User: How does a minibinder grip a site made largely of nonpolar side chains and exposed backbone, with few charges to pair with? The target is a transcription elongation factor from Pseudomonadota.

Target sequence: MNPHIAHLTRHDVRRLMRLIDNMAPGSRDAEHLDRLIDKLQAGEELQPGVVPRDLVTMHSVALLFDMDSNRRMECTLVLPGDADASAGCISVLAPLGTALFGARVGDLIEVDLPSGMRHWRVESLLYQPEAAGDFDL

Starting binder: EFKLSEEQREELLEKFEIFYLYSNDERDLVRFIRYMMKKFGVEDDEETVKELVALFNEFMKRIRER

A model of the two together, with the target as the first chain:
Amino acid sequence: MNPHIAHLTRHDVRRLMRLIDNMAPGSRDAEHLDRLIDKLQAGEELQPGVVPRDLVTMHSVALLFDMDSNRRMECTLVLPGDADASAGCISVLAPLGTALFGARVGDLIEVDLPSGMRHWRVESLLYQPEAAGDFDL
Amino acid sequence: EFKLSEEQREELLEKFEIFYLYSNDERDLVRFIRYMMKKFGVEDDEETVKELVALFNEFMKRIRER
């Protein structure tokens, strides 16, 4: 099922909307960014202290199962300036990052590439700032 | 005007897909392109960088054409 309503923290909604508002005009033509914007606008803001432990938030570390290669990858969801493929740091504005933001453990993640559609499953969440009490991250 | 071997071009396109998954920052793209140019022994000049940025954008457009 592809729900149109994600549960999001207020902190993440605010910072990501500001980030998008500050993007260069030419950057707005990516389809995955439209989906992120829809998610931010339609999402339900969580009450303080009520963050599900299986929710992928900013700075969360997720273990993804790559269903096409049968390999696992550890990914950290980061702001764009911190992206680093060799460290597993995925920009929230990149296609994989936009799909991961607001996902839940067990969700299917799909990204379309020139070589074809790629598929991951969110296998587990290794770190979530909110669960660890890191509310300022 | 430079030329990549078929093997170099294939490697570049594969790495473009990996880059696309992880980043959408234009400065990161330029840094990545310069890294690949150095790896391939291609002279680092602004025109070649622009040509490879255009190649990246053309390659990613193929998503919409399918």
């Amino acid at each position: 099922m592809n729900p149109h309503i994600a549960h999001l923290t207020r902190h993440d909604v605010r910072r990501l909307m500001r980030l998008i508002d500050n993007m260069a005009p030419g950057s707005r033509d990516a389809e995955h960014l439209d989906r992120l914007i829809d998610k931010l606008q339609a999402g339900e803001e969580l009450q303080p202290g009520v963050v599900p432990r299986d929710l992928v938030t900013m700075h969360s570390v997720a273990l993804l199962f790559d269903m096409d290669s049968n390999r696992r990858m550890e990914c950290t969801l980061v702001l764009p300036g911190d992206a680093d493929a060799s460290a597993g740091c995925i920009s929230v504005l990149a296609p994989l990052g936009t799909a991961l933001f607001g996902a839940r453990v067990g969700d299917l993640i799909e990204v379309d590439l020139p070589s074809g559609m790629r598929h991951w499953r969110v296998e587990s969440l290794l770190y979530q700032p909110e669960a660890a009490g890191d509310f300022d991250l | 005007e430079f030329k990549l071997s078929e093997e170099q071009r294939e490697e570049l396109l594969e790495k473009f897909e990996i880059f696309y998954l992880y980043s959408n920052d234009e400065r990161d793209l330029v840094r990545f392109i310069r890294y690949m140019m150095k790896k391939f022994g291609v002279e680092d000049d602004e025109e070649t960088v622009k040509e490879l940025v255009a190649l990246f954008n053309e390659f990613m457009k193929r998503i919409r054409e399918r």

Reply: It has to cover the nonpolar surface while satisfying the polar groups it buries. All structures and outcomes here are computed predictions, untested by experiment.

On binder helix 1, Leu21 and Tyr22 form backbone hydrogen bonds with target Leu96 and Ser91, respectively. Binder Glu17 and helix 3 meet the target loop around Pro114. Each step mutates the parent, the best binder so far.

User: Does p.Leu21Tyr with p.Tyr22Phe strengthen or weaken the complex?

Reply: It is predicted to weaken it, so the parent stays. Leu21 sat among target Leu96, Val111, Leu113 and Trp120, and Tyr22 against target Ala85, Gly88 and Ile90. The binder now docks differently, without those backbone bonds: Tyr21 meets target Pro95 and Pro114, and Phe22 meets target His32 and Ala94. Tyrosine may be too bulky for leucine's place.

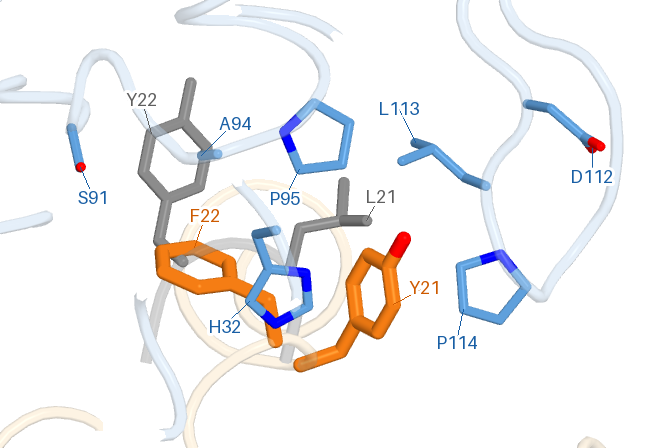
Mutations p.Leu21Tyr and p.Tyr22Phe near target His32, Ala94, Pro95 and Pro114, with the parent overlaid on the new pose, old side chains gray, new ones orange and target residues blue. Each close-up shows one of several predicted models, with close polar atoms joined by dashes; the text follows the consensus of the predictions, so the two can differ.

User: Does p.Glu26Phe with p.Arg66Ala leave affinity intact?

Reply: No, predicted affinity drops sharply. Glu26, on helix 2, had no lasting contact, while the terminal Arg66 formed a salt bridge with target Asp112 and a hydrogen bond to the target's Leu113 backbone. Alanine's side chain can do neither, but the variant has no reliable placement and either mutation could be responsible.

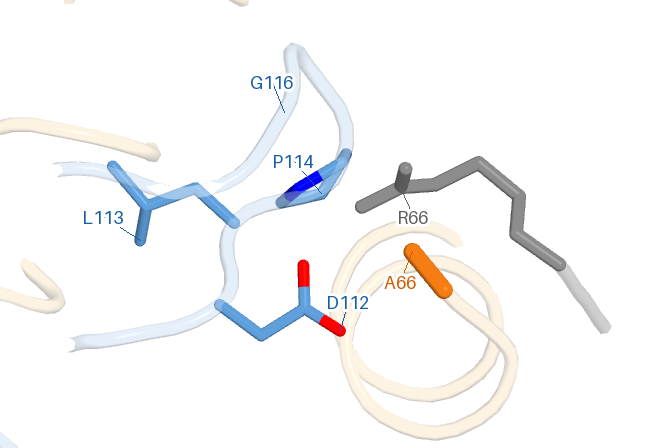
Mutation p.Arg66Ala, overlaid on the parent's pose, near target Asp112 and Leu113.

User: Is p.Glu17Gln with p.Leu21Phe a gain or a loss for binding?

Reply: Seemingly a large loss, as modelled. Glu17 lay along target Leu113, Pro114 and Ser115, hydrogen bonding to that serine's side chain and backbone. No dependable complex emerges now. Neutral glutamine may accept those bonds less well, and phenylalanine may crowd the hydrophobic patch.

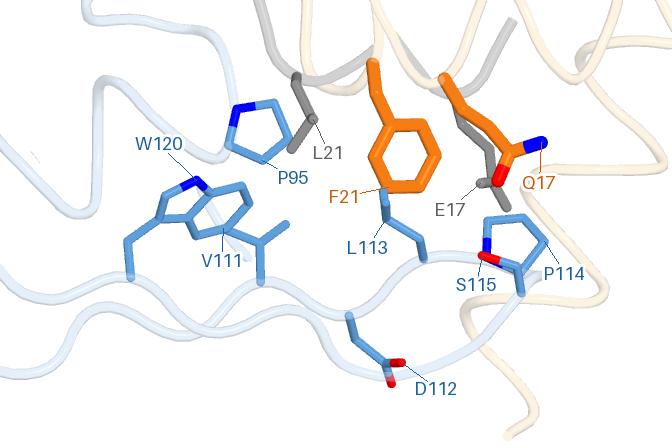
Mutations p.Glu17Gln and p.Leu21Phe, overlaid on the parent's pose, near target Val111, Leu113, Ser115 and Trp120.

User: State how p.Leu21Ile with p.Tyr22Phe alters the interaction.

Reply: The predicted interaction is greatly diminished, and the docking becomes uncertain. Both changes look conservative, but isoleucine branches next to the backbone, which might spoil the fit at target Leu96. The loss of the Tyr22 hydroxyl cannot be judged separately.

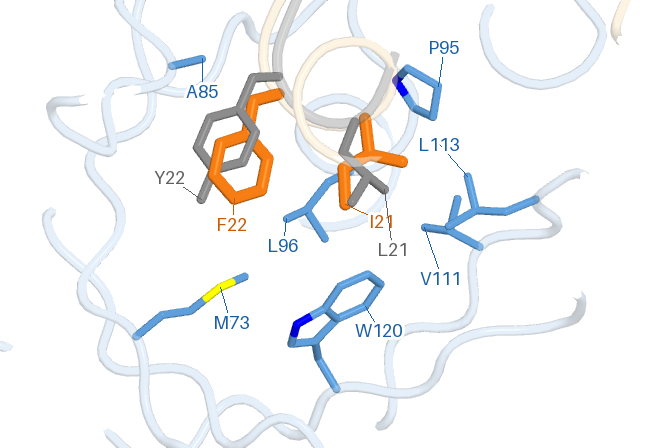
Mutations p.Leu21Ile and p.Tyr22Phe with target Ala85, Leu96, Val111 and Trp120.

User: Does p.Glu17Tyr with p.Tyr20Ser strengthen or weaken the complex?

Reply: It weakens it greatly in the prediction, leaving no trustworthy arrangement. Helix 1 gives up both the carboxylate that bonded to target Ser115 and the Tyr20 ring that covered target Pro95 and Leu113. Serine is probably too short to replace that cover.

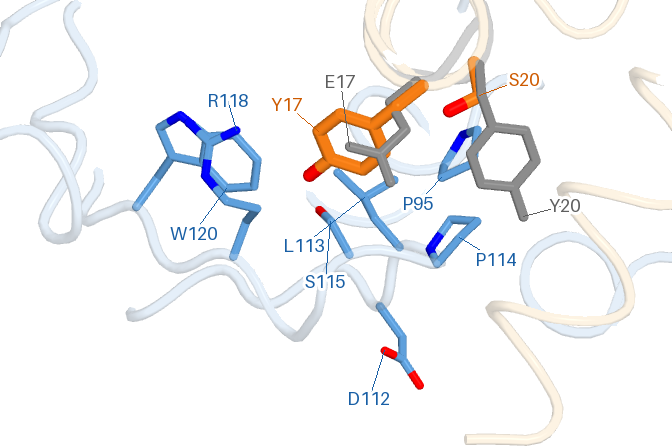
Mutations p.Glu17Tyr and p.Tyr20Ser, overlaid on the parent's pose, near target Pro95, Leu113 and Ser115.

User: Does affinity survive p.Tyr22Phe with p.Phe59Leu?

Reply: No, computed affinity drops. Phe22 keeps tyrosine's contacts and adds target Met73. On helix 3, Phe59 rested on target Pro114, which Leu59 only grazes. Aromatic rings stack well on proline, so that loss is a plausible cause, though it is not isolated.

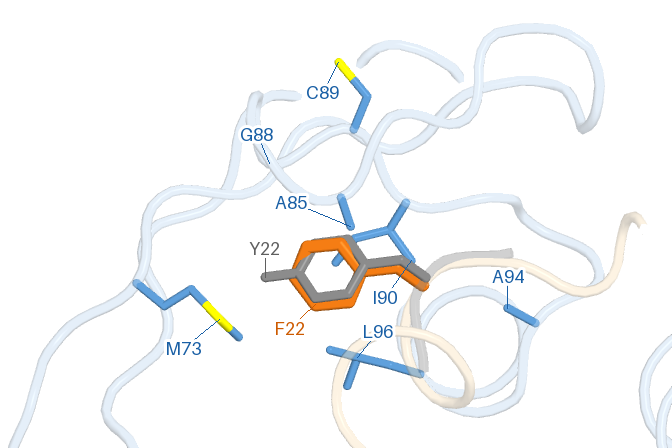
Mutation p.Tyr22Phe with target Met73, Ala85, Gly88 and Ile90.

User: Is p.Leu13Glu with p.Glu26Pro a gain or a loss?

Reply: A large predicted loss. Neither position holds the target before or after. Elsewhere, new contacts form with target Ala83, Ala85 and Leu96, while binder Ile63 loses target Leu113, which hardly explains the result. A charge replacing leucine in helix 1, or proline in helix 2, might disturb the binder's fold.

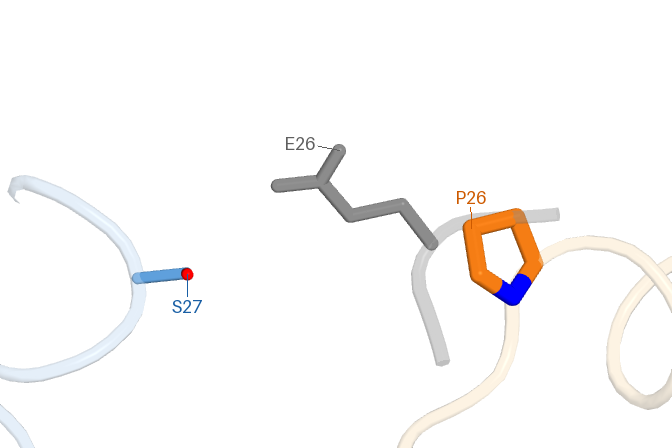
Mutation p.Glu26Pro with target Ser27.

User: State how p.Asn24Met with p.Phe59Met alters the interaction.

Reply: The modelled interaction is much diminished. Asn24, in a binder loop, lay against target Leu93, and Phe59 against target Pro114. Flexible methionines may substitute poorly for a compact amide and a flat ring, but the new contacts are too uncertain to read.

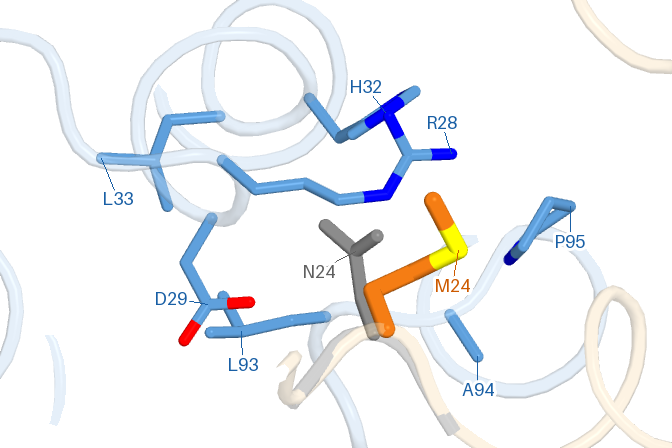
Mutation p.Asn24Met with target Asp29, His32 and Leu93.

User: Does p.Leu21Ala with p.Asn24Lys strengthen or weaken the complex?

Reply: It is expected to weaken it. The binder shifts: Ala21 only brushes target Ser91, Leu93 and Ala94, and the backbone bond to target Leu96 is gone. Lys24 leaves target Leu93 and skims target Ala83. A methyl group probably cannot fill the space leucine occupied.

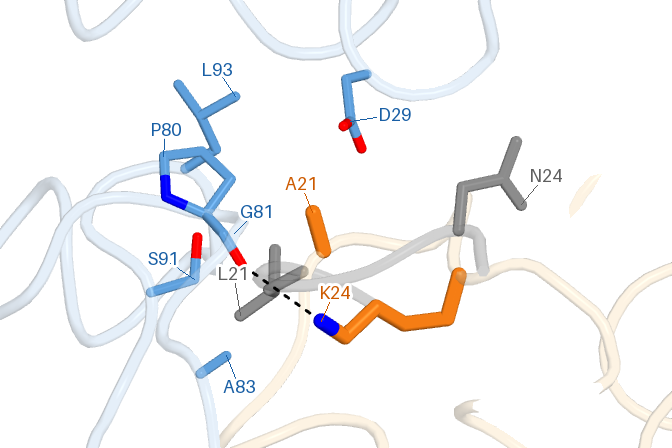
Mutations p.Leu21Ala and p.Asn24Lys near target Ala83, Ser91 and Leu93, with the parent overlaid on the new pose.

User: Does p.Asp28Glu with p.Met60Gln leave affinity intact?

Reply: No, predicted affinity falls steeply, with no settled binding mode. Asp28, on helix 2, only just reached target Pro80 and Ala83, whereas Met60, on helix 3, pressed against target Pro114. A polar amide may suit that proline poorly, though the longer acid could also matter.

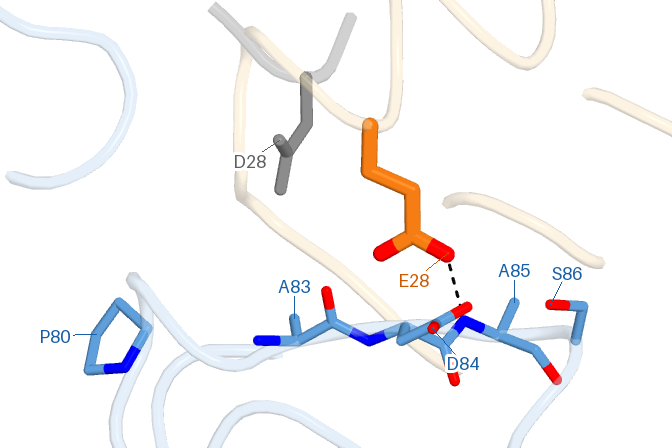
Mutation p.Asp28Glu with target Pro80, Ala83 and Asp84.

User: Is p.Glu17Ser with p.Ile63Met a gain or a loss?

Reply: Seemingly a heavy loss in computed binding, and the binder cannot be placed reliably. Serine is probably too short for Glu17's bonds to target Ser115. Ile63, on helix 3, fitted against target Asp112, Leu113 and Pro114, where methionine may sit more loosely.

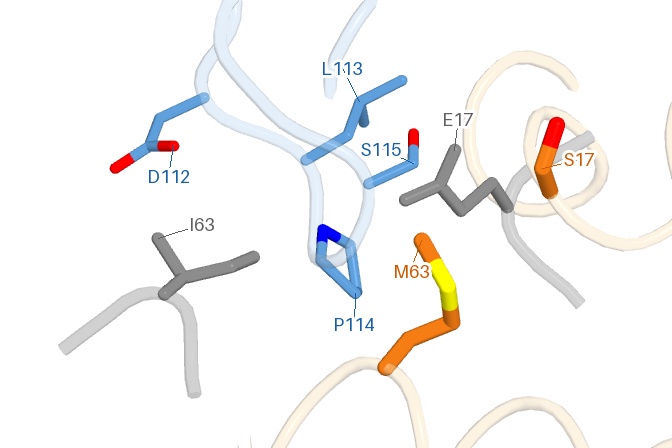
Mutations p.Glu17Ser and p.Ile63Met with target Asp112 through Ser115.

User: State how p.Tyr22Arg with p.Phe56Tyr alters the interaction.

Reply: It leaves the predicted interaction about the same, so the starting design remains the parent. Arg22 keeps the backbone bond to target Ser91 and contact with target Ala85 and Ile90, adding a hydrogen bond to that alanine's backbone. Position 56, on helix 3, has no lasting contact either way. Binder Asn24 gains target Ala94, while binder Leu21 loses target Leu113. A ring at position 22 appears dispensable.

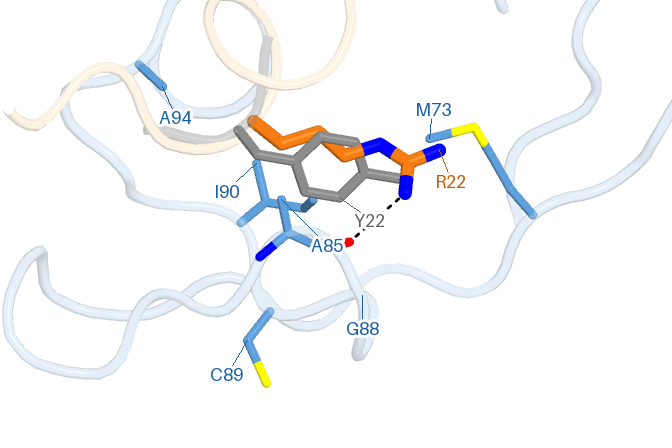
Mutation p.Tyr22Arg with target Ala85 and Ile90.

User: Does p.Phe56Tyr with p.Lys61Glu strengthen or weaken the complex?

Reply: It strengthens the modelled complex, and this variant becomes the parent. Neither helix 3 position engages the target steadily, before or after, so contacts do not explain the gain. The added hydroxyl or the reversed charge might act through the binder's own structure.

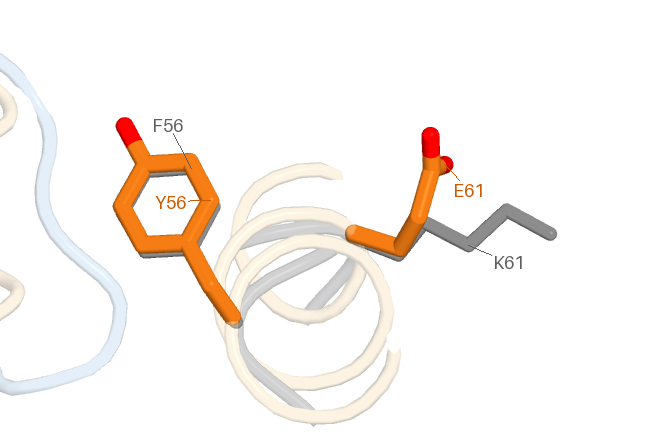
Mutations p.Phe56Tyr and p.Lys61Glu, with no target residue near enough to draw.

User: Does p.Tyr22Ser with p.Met60Ile leave this parent's affinity intact?

Reply: Predicted affinity actually increases, and both mutations are carried forward. Ser22 gives up the ring's contacts with target Gly88 and Cys89 but keeps target Ala85, Ile90 and the backbone bond to Ser91. Ile60 rests on target Pro114 as methionine did, and Phe32, on binder helix 2, now reaches target Ala85. A smaller residue may let helix 2 approach, or isoleucine may seat more firmly; the step cannot separate these.

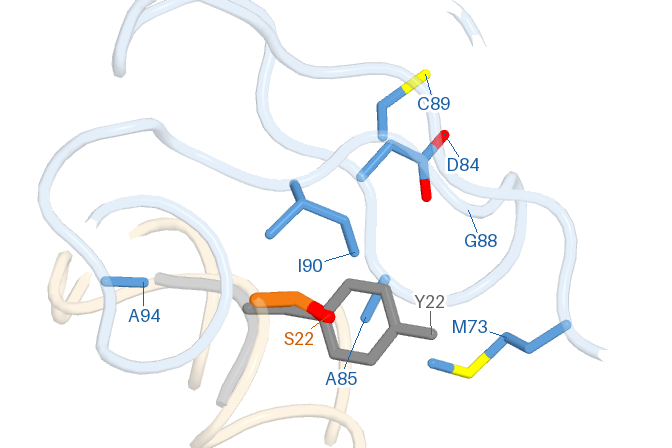
Mutation p.Tyr22Ser with target Ala85, Gly88, Cys89 and Ile90.

User: Is p.Asn24Thr with p.Glu65Ser a gain or a loss?

Reply: Seemingly neither; predicted binding is a wash, and the parent stays. Asn24 only skimmed target Ser91, Leu93 and Ala94. Thr24 hydrogen bonds to target Asp29 and sits against target His32, Leu93 and Ala94. Position 65, on helix 3, remains without steady contact, while binder Arg64 gains a salt bridge to target Glu31. The new polar contacts may merely repay the cost of displacing water.

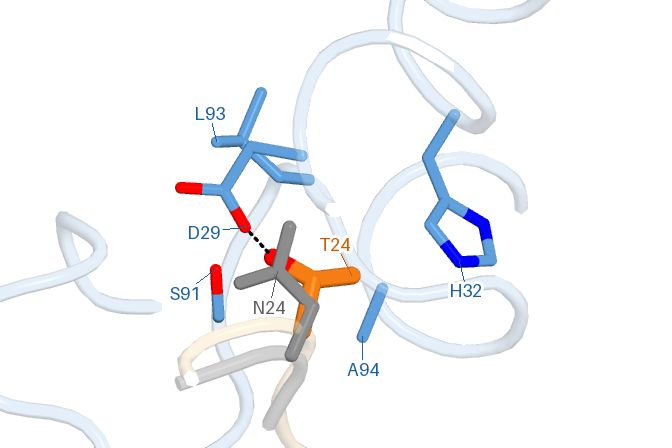
Mutation p.Asn24Thr with target Asp29, His32, Leu93 and Ala94.

User: State how p.Thr48Asn with p.Ile63Phe alters the interaction.

Reply: The computed interaction is diminished, so neither is kept. Position 48, on helix 3, has no stable contact in either form. Phe63 meets target Asp112, Leu113 and Pro114 as isoleucine did, but binder Ile60 loses that proline, perhaps displaced by the ring. Binder Asp28 also nears the like-charged target Asp84. These changes may outweigh added contacts of binder Glu17 and Asn24 with target Ser115 and Asp29, respectively.

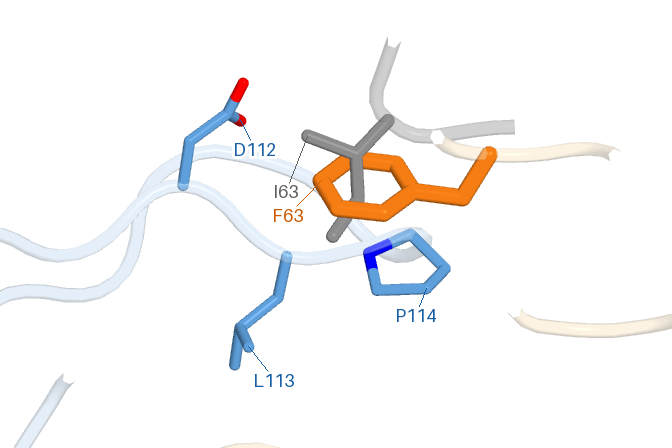
Mutation p.Ile63Phe with target Asp112, Leu113 and Pro114.

User: Which design is best overall?

Reply: The one carrying p.Tyr22Ser, p.Phe56Tyr, p.Met60Ile and p.Lys61Glu. It is predicted to bind far better than the start, with a confidently modelled interface.

Final binder: EFKLSEEQREELLEKFEIFYLSSNDERDLVRFIRYMMKKFGVEDDEETVKELVALYNEFIERIRER

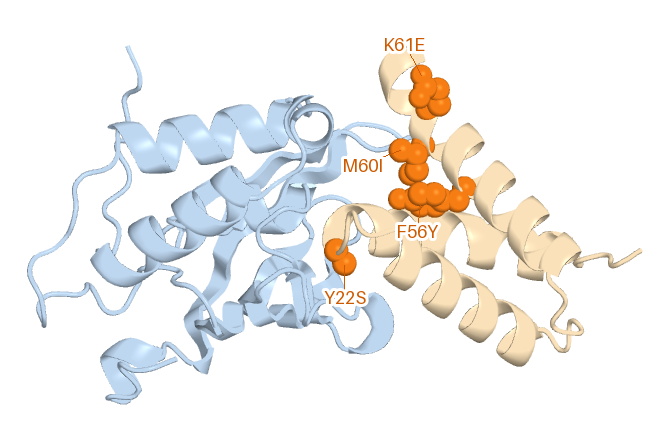
The whole final complex, with the target pale blue, the binder pale orange and the side chains that differ from the start as orange spheres.

User: What does this target want from a binder?

Reply: The predictions favor binder Leu21 among target Leu96, Val111, Leu113 and Trp120, with backbone bonds from positions 21 and 22 to target Leu96 and Ser91. Serine suffices at 22, with binder Phe32 also covering target Ala85. They favor Glu17 bonding to target Ser115, Tyr20 over target Pro95, and nonpolar Phe59, Ile60 and Ile63 around target Pro114. Binder Tyr56 and Glu61 help as a pair without steady target contact.

They disfavor variants that resize or reshape Leu21, replace Glu17, remove the ring at 20 or 59, make 60 polar, or put methionine or phenylalanine at 63. Changes away from the interface can be costly too, as with Glu13 and Pro26 together. Because the mutations come in pairs, each preference at a single position remains an inference.